Substitutions in a minibinder against ejaculatory bulb-specific protein 3

Target, ejaculatory bulb-specific protein 3 from bees (Anthophila): MLFAIFAITFAEEEEKYSSKYDDIDIDEILANPKLRNQYLDCYLGRKPCLTADAKYFKDKFPEAMATKCKKCTDKQVIFFDKAVSWFTENEPENWKKIVETAIRDAQNKEKE

Starting binder, 92 residues: SESDDMVIKILQSMGGNGLKVHRRKGNTKKSLKNLYDDEEFVRDAARKLYKKVKDPKQKKKLKELIDSANGIMGKVKKALEDVDDDDDDDDD

Predicted starting complex, target first:
């Protein structure tokens, strides 16, 4: 009985990230340097995350990048694609720092 | 280890995304330099992880990343020479 319950739980392959924060306006965030830098500083660990959505997406980004957003909602695919493209095109030095942070966070999750 | 697999996948995604952005922007000087820098980052990170990991399958994936990045960097370096020549030859 208990093994069957655990097997059913592990057989569930489609696990999506929470849609709780899917109403954010990524275009507004990226277009506003002050707001964009608040999110960037939160992600890089330079400053505290000021909003729950920023904290949530910071925690998911390394896995989202590694899986090519397999667990993302449709809106989250758009959010991450727009953010990644924006930094790749416009601020390549910060894009490298974002990737370095994703690598470090991925390595730290093994400690949990 | 699973964290090493995750890092390899992150590096694979960075390289793929850089190529995608470059294809959309074309062979501008800025776009070529950004692509070169992205691939150099991927190569250097993959080299560091290659020294660390023991799993032959992970080592093979990292070698493929290093070789692909070096190949792209060589092609980008050649393309940068062509862009500079086009800018200079517009006299006549």

The site is a largely helical surface of the target, with nonpolar residues such as Met65, Ala66, Trp95, Val99 and Ile103 alongside charged ones such as Asp81, Glu89 and Lys96. The binder lays its first helix across this surface and touches it with part of its second.

All structures here are computed, and each change in binding is a model's estimate for that interface, not a measurement. Substitutions are always in the binder, and each step is compared with the parent, the best design up to that point.

Step 1. A45E replaces an alanine in the second helix that has no steady contact with the target. Computed binding stays about level. The glutamate lies near the target's Glu100, but the like charges carry no evident cost, and the parent is kept.

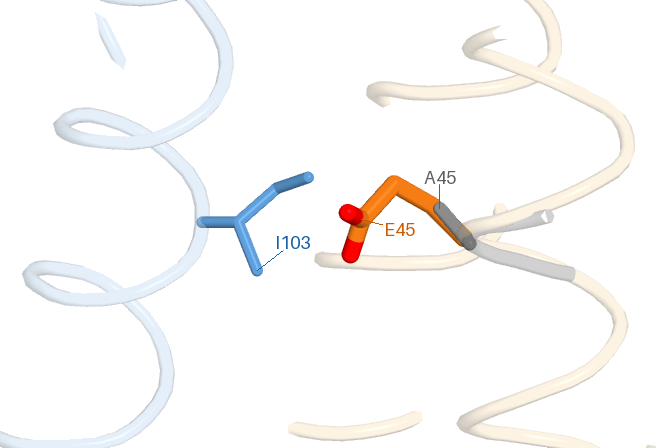
A45E near the target's Ile103, with the old side chain in gray, the new one in orange and target residues in blue. Dashes in these pictures mark polar contacts in a single prediction; the text counts only contacts that most of the models share.

Step 2. M14A/D37S changes a first-helix methionine that rests on the target's Trp95 and Val99, and a second-helix aspartate close to its Glu93. The variant is expected to be a stronger binder and becomes the parent. Ala14 still touches Val99, Ser37 hydrogen-bonds to the target's Lys96, and the binder's Asn34 leaves Pro92. Trading a repulsion for a hydrogen bond is a plausible explanation, though the effects of the two substitutions cannot be separated.

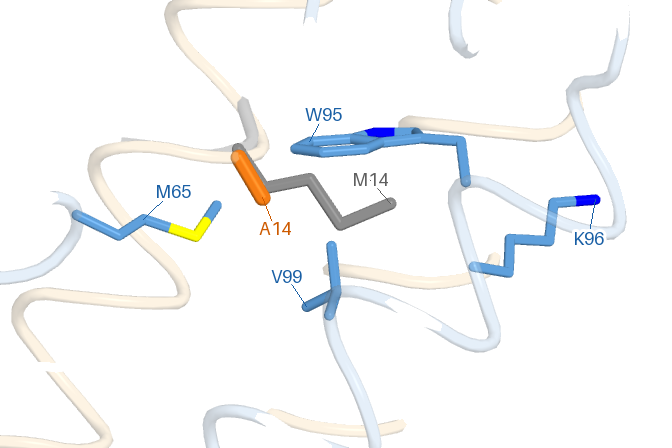
M14A with the target's Met65, Trp95, Lys96 and Val99.

Step 3. S3A/F41H alters a first-helix serine hydrogen-bonded to the target's Glu110 and a second-helix phenylalanine lying against its Lys96, Val99 and Glu100. This pair is predicted to bind much more weakly and is dropped. Ala3 touches Glu110 without the hydrogen bond, while His41 keeps the ring's neighbors and adds a hydrogen bond to Glu100. The binder's Asn34 gains contacts, but Asn17 loses its hydrogen bond to the target's Thr88, and Val21 leaves Thr88 and Glu89. A polar ring may suit this patch poorly, although S3A could share the blame.

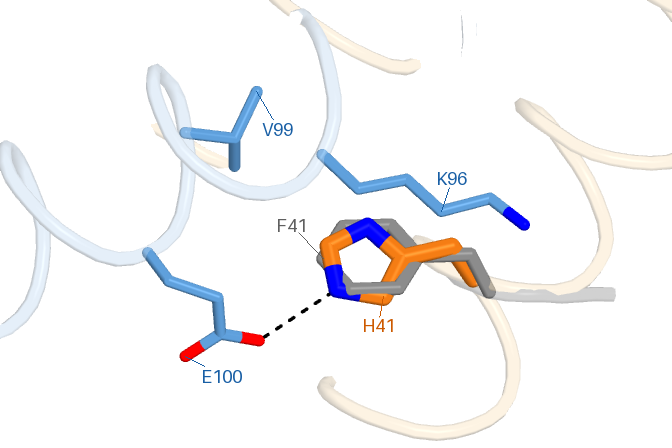
F41H with the target's Lys96, Val99 and Glu100.

Step 4. F41A removes the same ring from Lys96, Val99 and Glu100, this time with no other substitution. Computed binding goes down, so Phe41 stays. Alanine reaches only Lys96, and the hydrogen bonds from the binder's Asn17 and Ser37 disappear, though Asn34 gains one to the backbone of the target's Glu89. The large nonpolar ring probably helps seat the second helix.

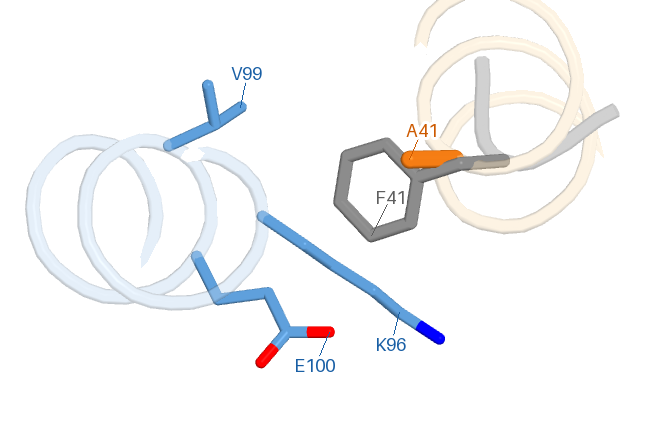
F41A with the target's Lys96, Val99 and Glu100.

Step 5. D38L/F41V again replaces Phe41, along with a nearby aspartate that only grazes the target's Thr88, Trp95 and Lys96. The variant underperforms in silico and is set aside. Leu38 meets Trp95, and Val41 touches Lys96 and Val99 but falls short of Glu100. Hydrogen bonds shift as in step 4, which suggests that valine is too small to stand in for the ring.

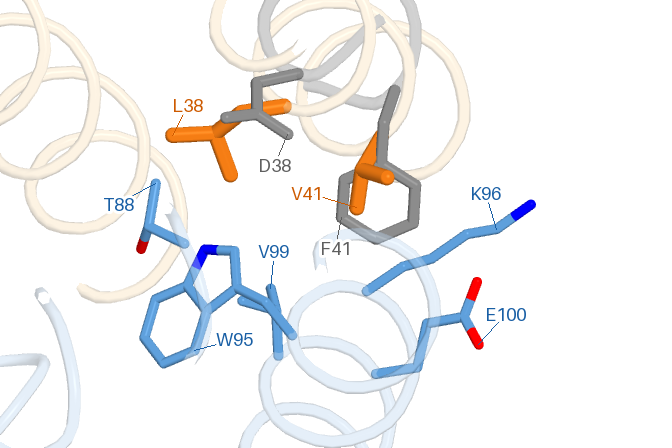
D38L/F41V with the target's Thr88, Trp95, Lys96, Val99 and Glu100.

Step 6. S68D changes a third-helix serine that makes no lasting contact with the target. Predicted binding is essentially unchanged, and so the parent stands. The aspartate also finds no partner.

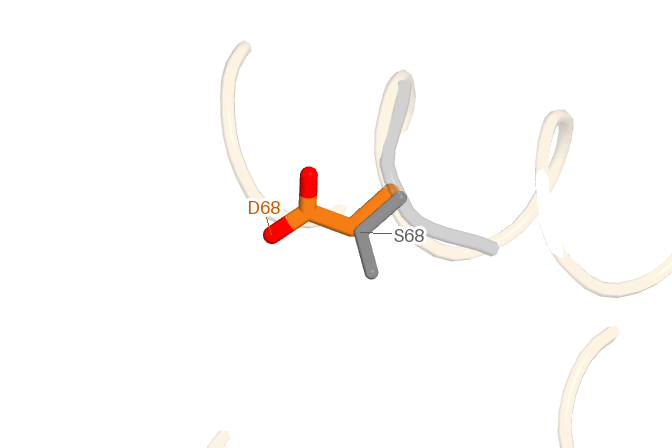
S68D, with no target residue close enough to draw.

Step 7. K54S shortens a loop lysine that lies off the interface. The variant performs like the parent in silico and is not adopted. Serine likewise stays clear of the target.

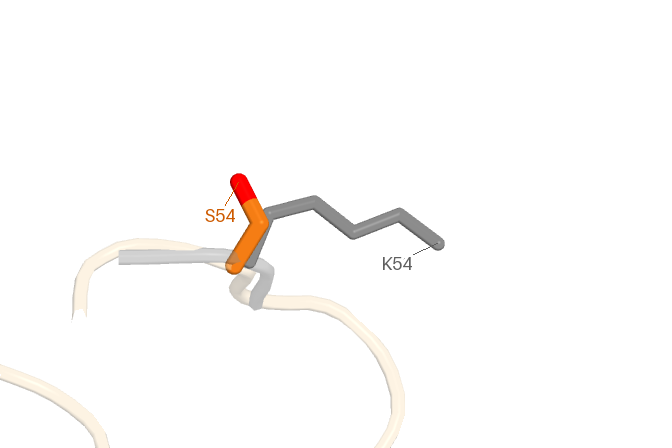
K54S, with no target residue within drawing range.

Step 8. K9D/S13I changes two first-helix residues: Lys9 leans on the target's Ala66, and Ser13 touches Met65 and hydrogen-bonds to its backbone. The pair is predicted to destabilize the complex severely and is discarded. Asp9 still meets Ala66 and Ile13 contacts Met65 and Lys68, but isoleucine has no hydroxyl to make the backbone bond. The Asn17 bond to the target's Thr88 also goes. Losing these polar anchors may explain the drop, though the charge reversal at position 9 could contribute.

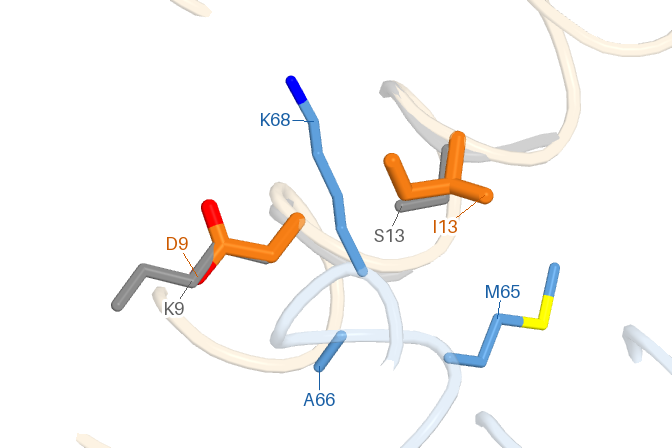
K9D/S13I with the target's Met65, Ala66 and Lys68.

Step 9. V7E puts a charge in place of a first-helix valine that sits against the target's Ile103 and Gln107. Computed binding falls sharply, and valine is retained. Glu7 hydrogen-bonds to Gln107 and still touches Ile103, but farther along the helix the binder's Asn17, Lys20 and Val21 lose their contacts with Thr88, Asp81 and Glu89, respectively. A carboxylate is costly to bury against isoleucine and probably unsettles the whole helix.

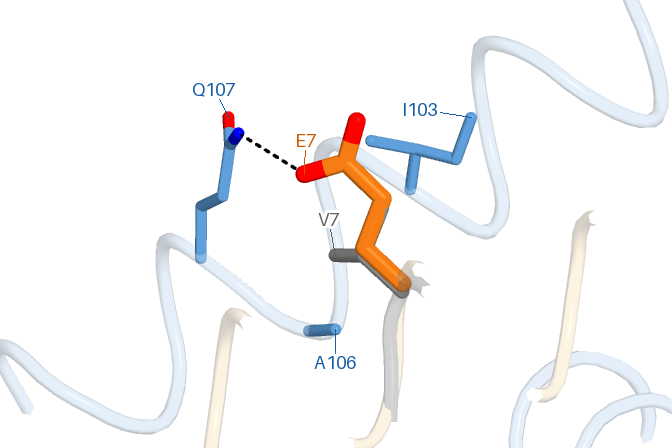
V7E with the target's Ile103, Ala106 and Gln107.

Step 10. G16E adds a side chain at a first-helix glycine with no steady target contact. The variant is predicted to bind more tightly and becomes the parent. Glu16 forms a salt bridge with Lys68 in a target loop, and the other contacts hold. That charge pair is the likely source of the gain, perhaps helped by glutamate favoring a helix more than glycine does.

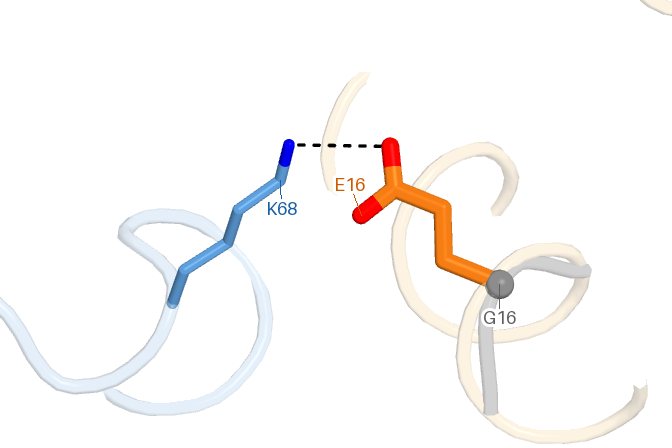
G16E with the target's Lys68.

Step 11. S3I/L11K replaces Ser3, which in this parent simply rests on the target's Glu110, and a first-helix leucine that brushes Ile103. The result is expected to be a far weaker binder and is not kept. Ile3 touches Gln107 and Glu110, Lys11 lies against Ile103, and the binder's Val7 and Asn17 gain contacts with Gln107 and Trp95. These additions do not explain the loss. A charge beside Ile103 may be unwelcome, as in step 9, but S3I could also be responsible.

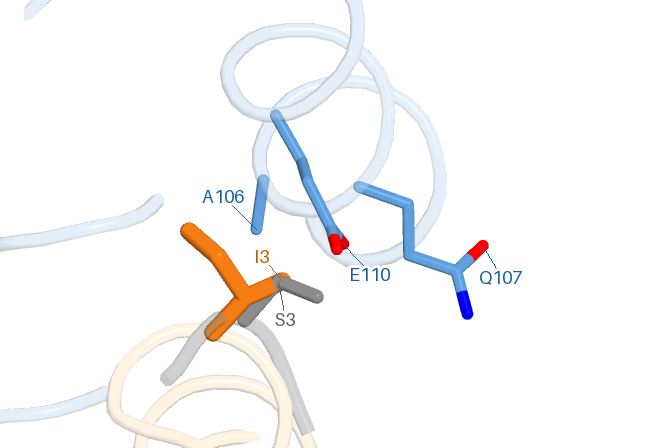
S3I with the target's Ala106, Gln107 and Glu110.

Step 12. E2I/L11F changes a glutamate near the binder's N-terminus, which has no steady partner, and the same leucine at the edge of Ile103. Computed binding goes down, leaving the parent in place. Ile2 stays off the target, while Phe11 makes fuller contact with Ile103. The ring might crowd the interface, but the contacts show no clear cause.

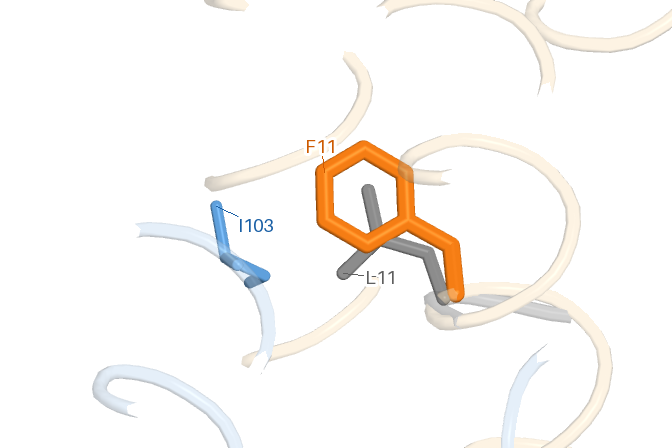
L11F with the target's Ile103.

Step 13. A45E returns on the current parent, where Ala45 still has no steady target contact. Predicted binding hardly moves, and alanine stays. Glu45 again approaches the target's Glu100, and the binder's Val7 picks up Gln107. Position 45 seems peripheral enough to tolerate the like charge.

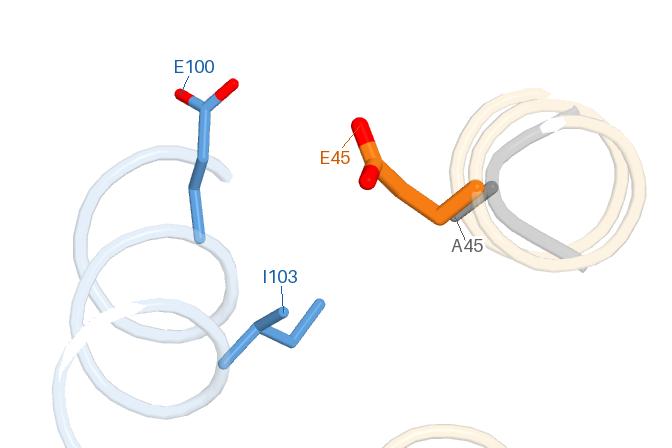
A45E with the target's Glu100 and Ile103.

Step 14. I10S/L11I replaces a first-helix isoleucine nestled among the target's Met65, Ala66, Ala102 and Ile103, together with Leu11, which skims Ile103. The variant underperforms badly in silico and is dropped. Ser10 only grazes Pro62, Met65 and Ala66, whereas Ile11 behaves much like leucine. Lost hydrophobic packing at position 10 is the likeliest cause, although that substitution is not tested alone.

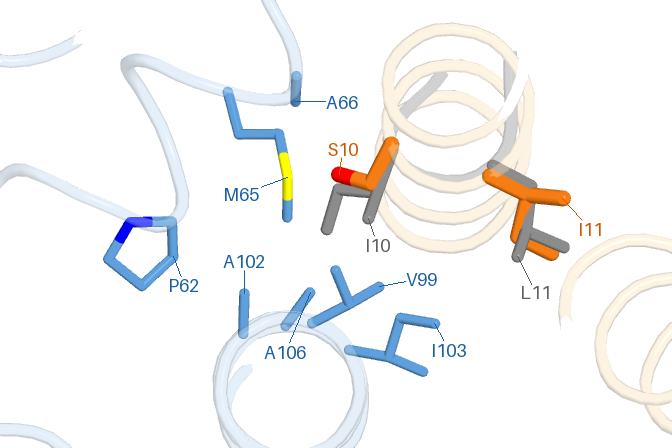
I10S/L11I with target residues including Met65, Ala66, Ala102 and Ile103.

Step 15. D92Q neutralizes the binder's C-terminal residue, which has no stable contact with the target. The variant is expected to bind about as well as the parent, which is retained. Glutamine makes no steady contact either.

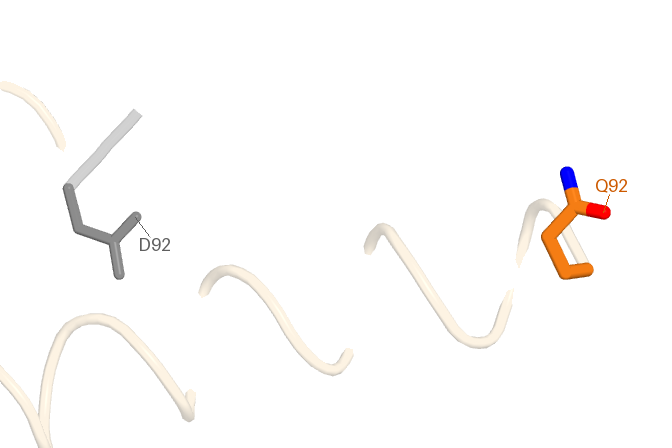
D92Q, with the old binder laid onto the new pose and no target residue close enough to draw.

Step 16. E2Q/L11Q puts glutamine at the unpartnered Glu2 and at Leu11, beside the target's Ile103. Computed binding holds steady, and the parent carries on. Gln2 remains free and Gln11 only brushes Ile103, so position 11 apparently need not be hydrophobic.

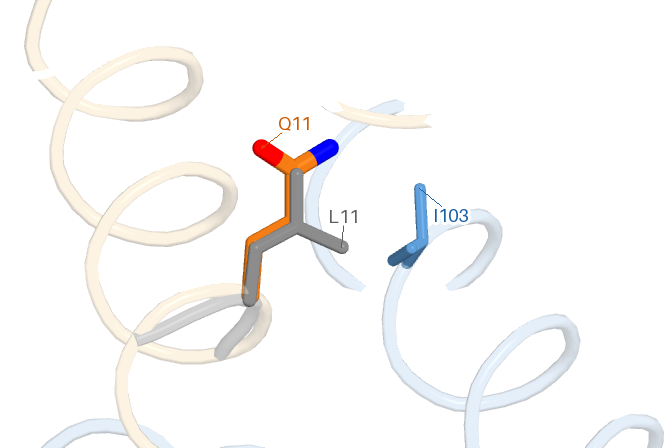
L11Q with the target's Ile103.

Step 17. K25R/D38I changes a first-helix lysine salt-bridged to the target's Glu89, and Asp38, which lightly touches Thr88, Trp95 and Lys96. The pair ties with the parent in silico and is not carried forward. Arg25 touches Glu89 without the salt bridge, Ile38 settles against Thr88 and Trp95, and the binder's Asn34 hydrogen-bonds to the backbone of Thr88 and Glu89. The gains and the loss may cancel, or each may matter little.

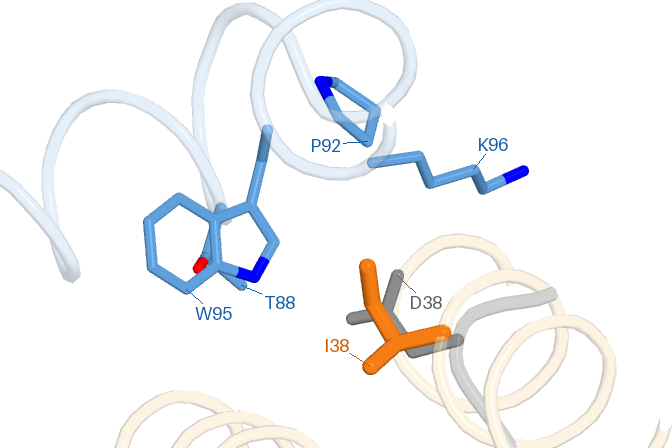
D38I with the target's Thr88, Pro92, Trp95 and Lys96.

Step 18. A14M/K25L restores methionine where alanine touches the target's Val99, and replaces the lysine paired with Glu89. Predicted binding is about the same, so the parent stays. Met14 contacts Val99, and Leu25 rests on Glu89 with no salt bridge. The binder's Val21 leaves Glu89, while Asn34 meets Pro92. Unless the two substitutions offset each other, this hints that the predicted gain in step 2 owes more to D37S than to M14A.

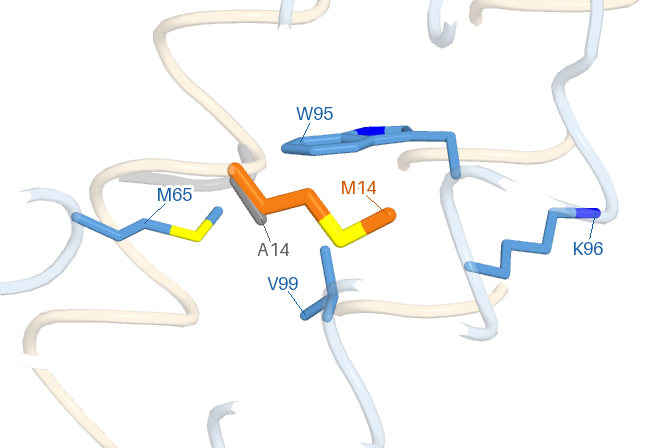
A14M with the target's Met65, Trp95, Lys96 and Val99.

The best design overall is the one from step 10. It carries M14A/G16E/D37S and is expected to be a stronger binder than the start, with a confidently modelled interface.

Final binder: SESDDMVIKILQSAGENGLKVHRRKGNTKKSLKNLYSDEEFVRDAARKLYKKVKDPKQKKKLKELIDSANGIMGKVKKALEDVDDDDDDDDD

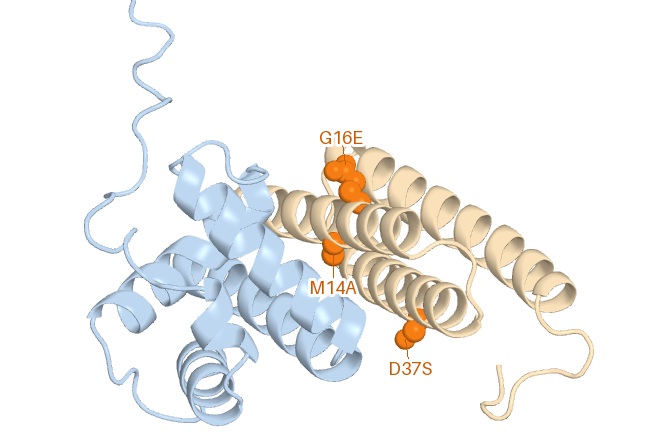
The final complex, with the target in pale blue, the binder in pale orange and side chains that differ from the start as orange spheres.

The predictions favor a nonpolar center on the binder, with Val7 against the target's Ile103, Ile10 among Met65, Ala66, Ala102 and Ile103, and the large ring of Phe41 over Lys96, Val99 and Glu100. Met6 extends this surface toward the target's Pro62 and Ala106 but is never varied.

Around that center they favor well-matched polar groups. The clearest is an acid at position 16 for the target's Lys68. Evidence from paired substitutions also supports serine at 13 for the Met65 backbone and serine at 37, which reaches Lys96 and removes an acid from beside Glu93. The binder's Asn17, Lys20 and Arg24 supply untested polar contacts to Thr88, Asp81 and Ser85. Positions 14, 25 and 38 appear more permissive, and the substitutions at 45, 54, 68 and 92 make little computed difference.

The predictions argue against a charge at position 7 or a small side chain at 41 and, less directly, against a small polar residue at 10 or histidine at 41. Both variants that replace Ser3 are predicted to bind much more weakly, and those with lysine or phenylalanine at 11 also fall back, though none of these substitutions is isolated. On this target, a new contact seems to be worth little if it disturbs the packing already in place.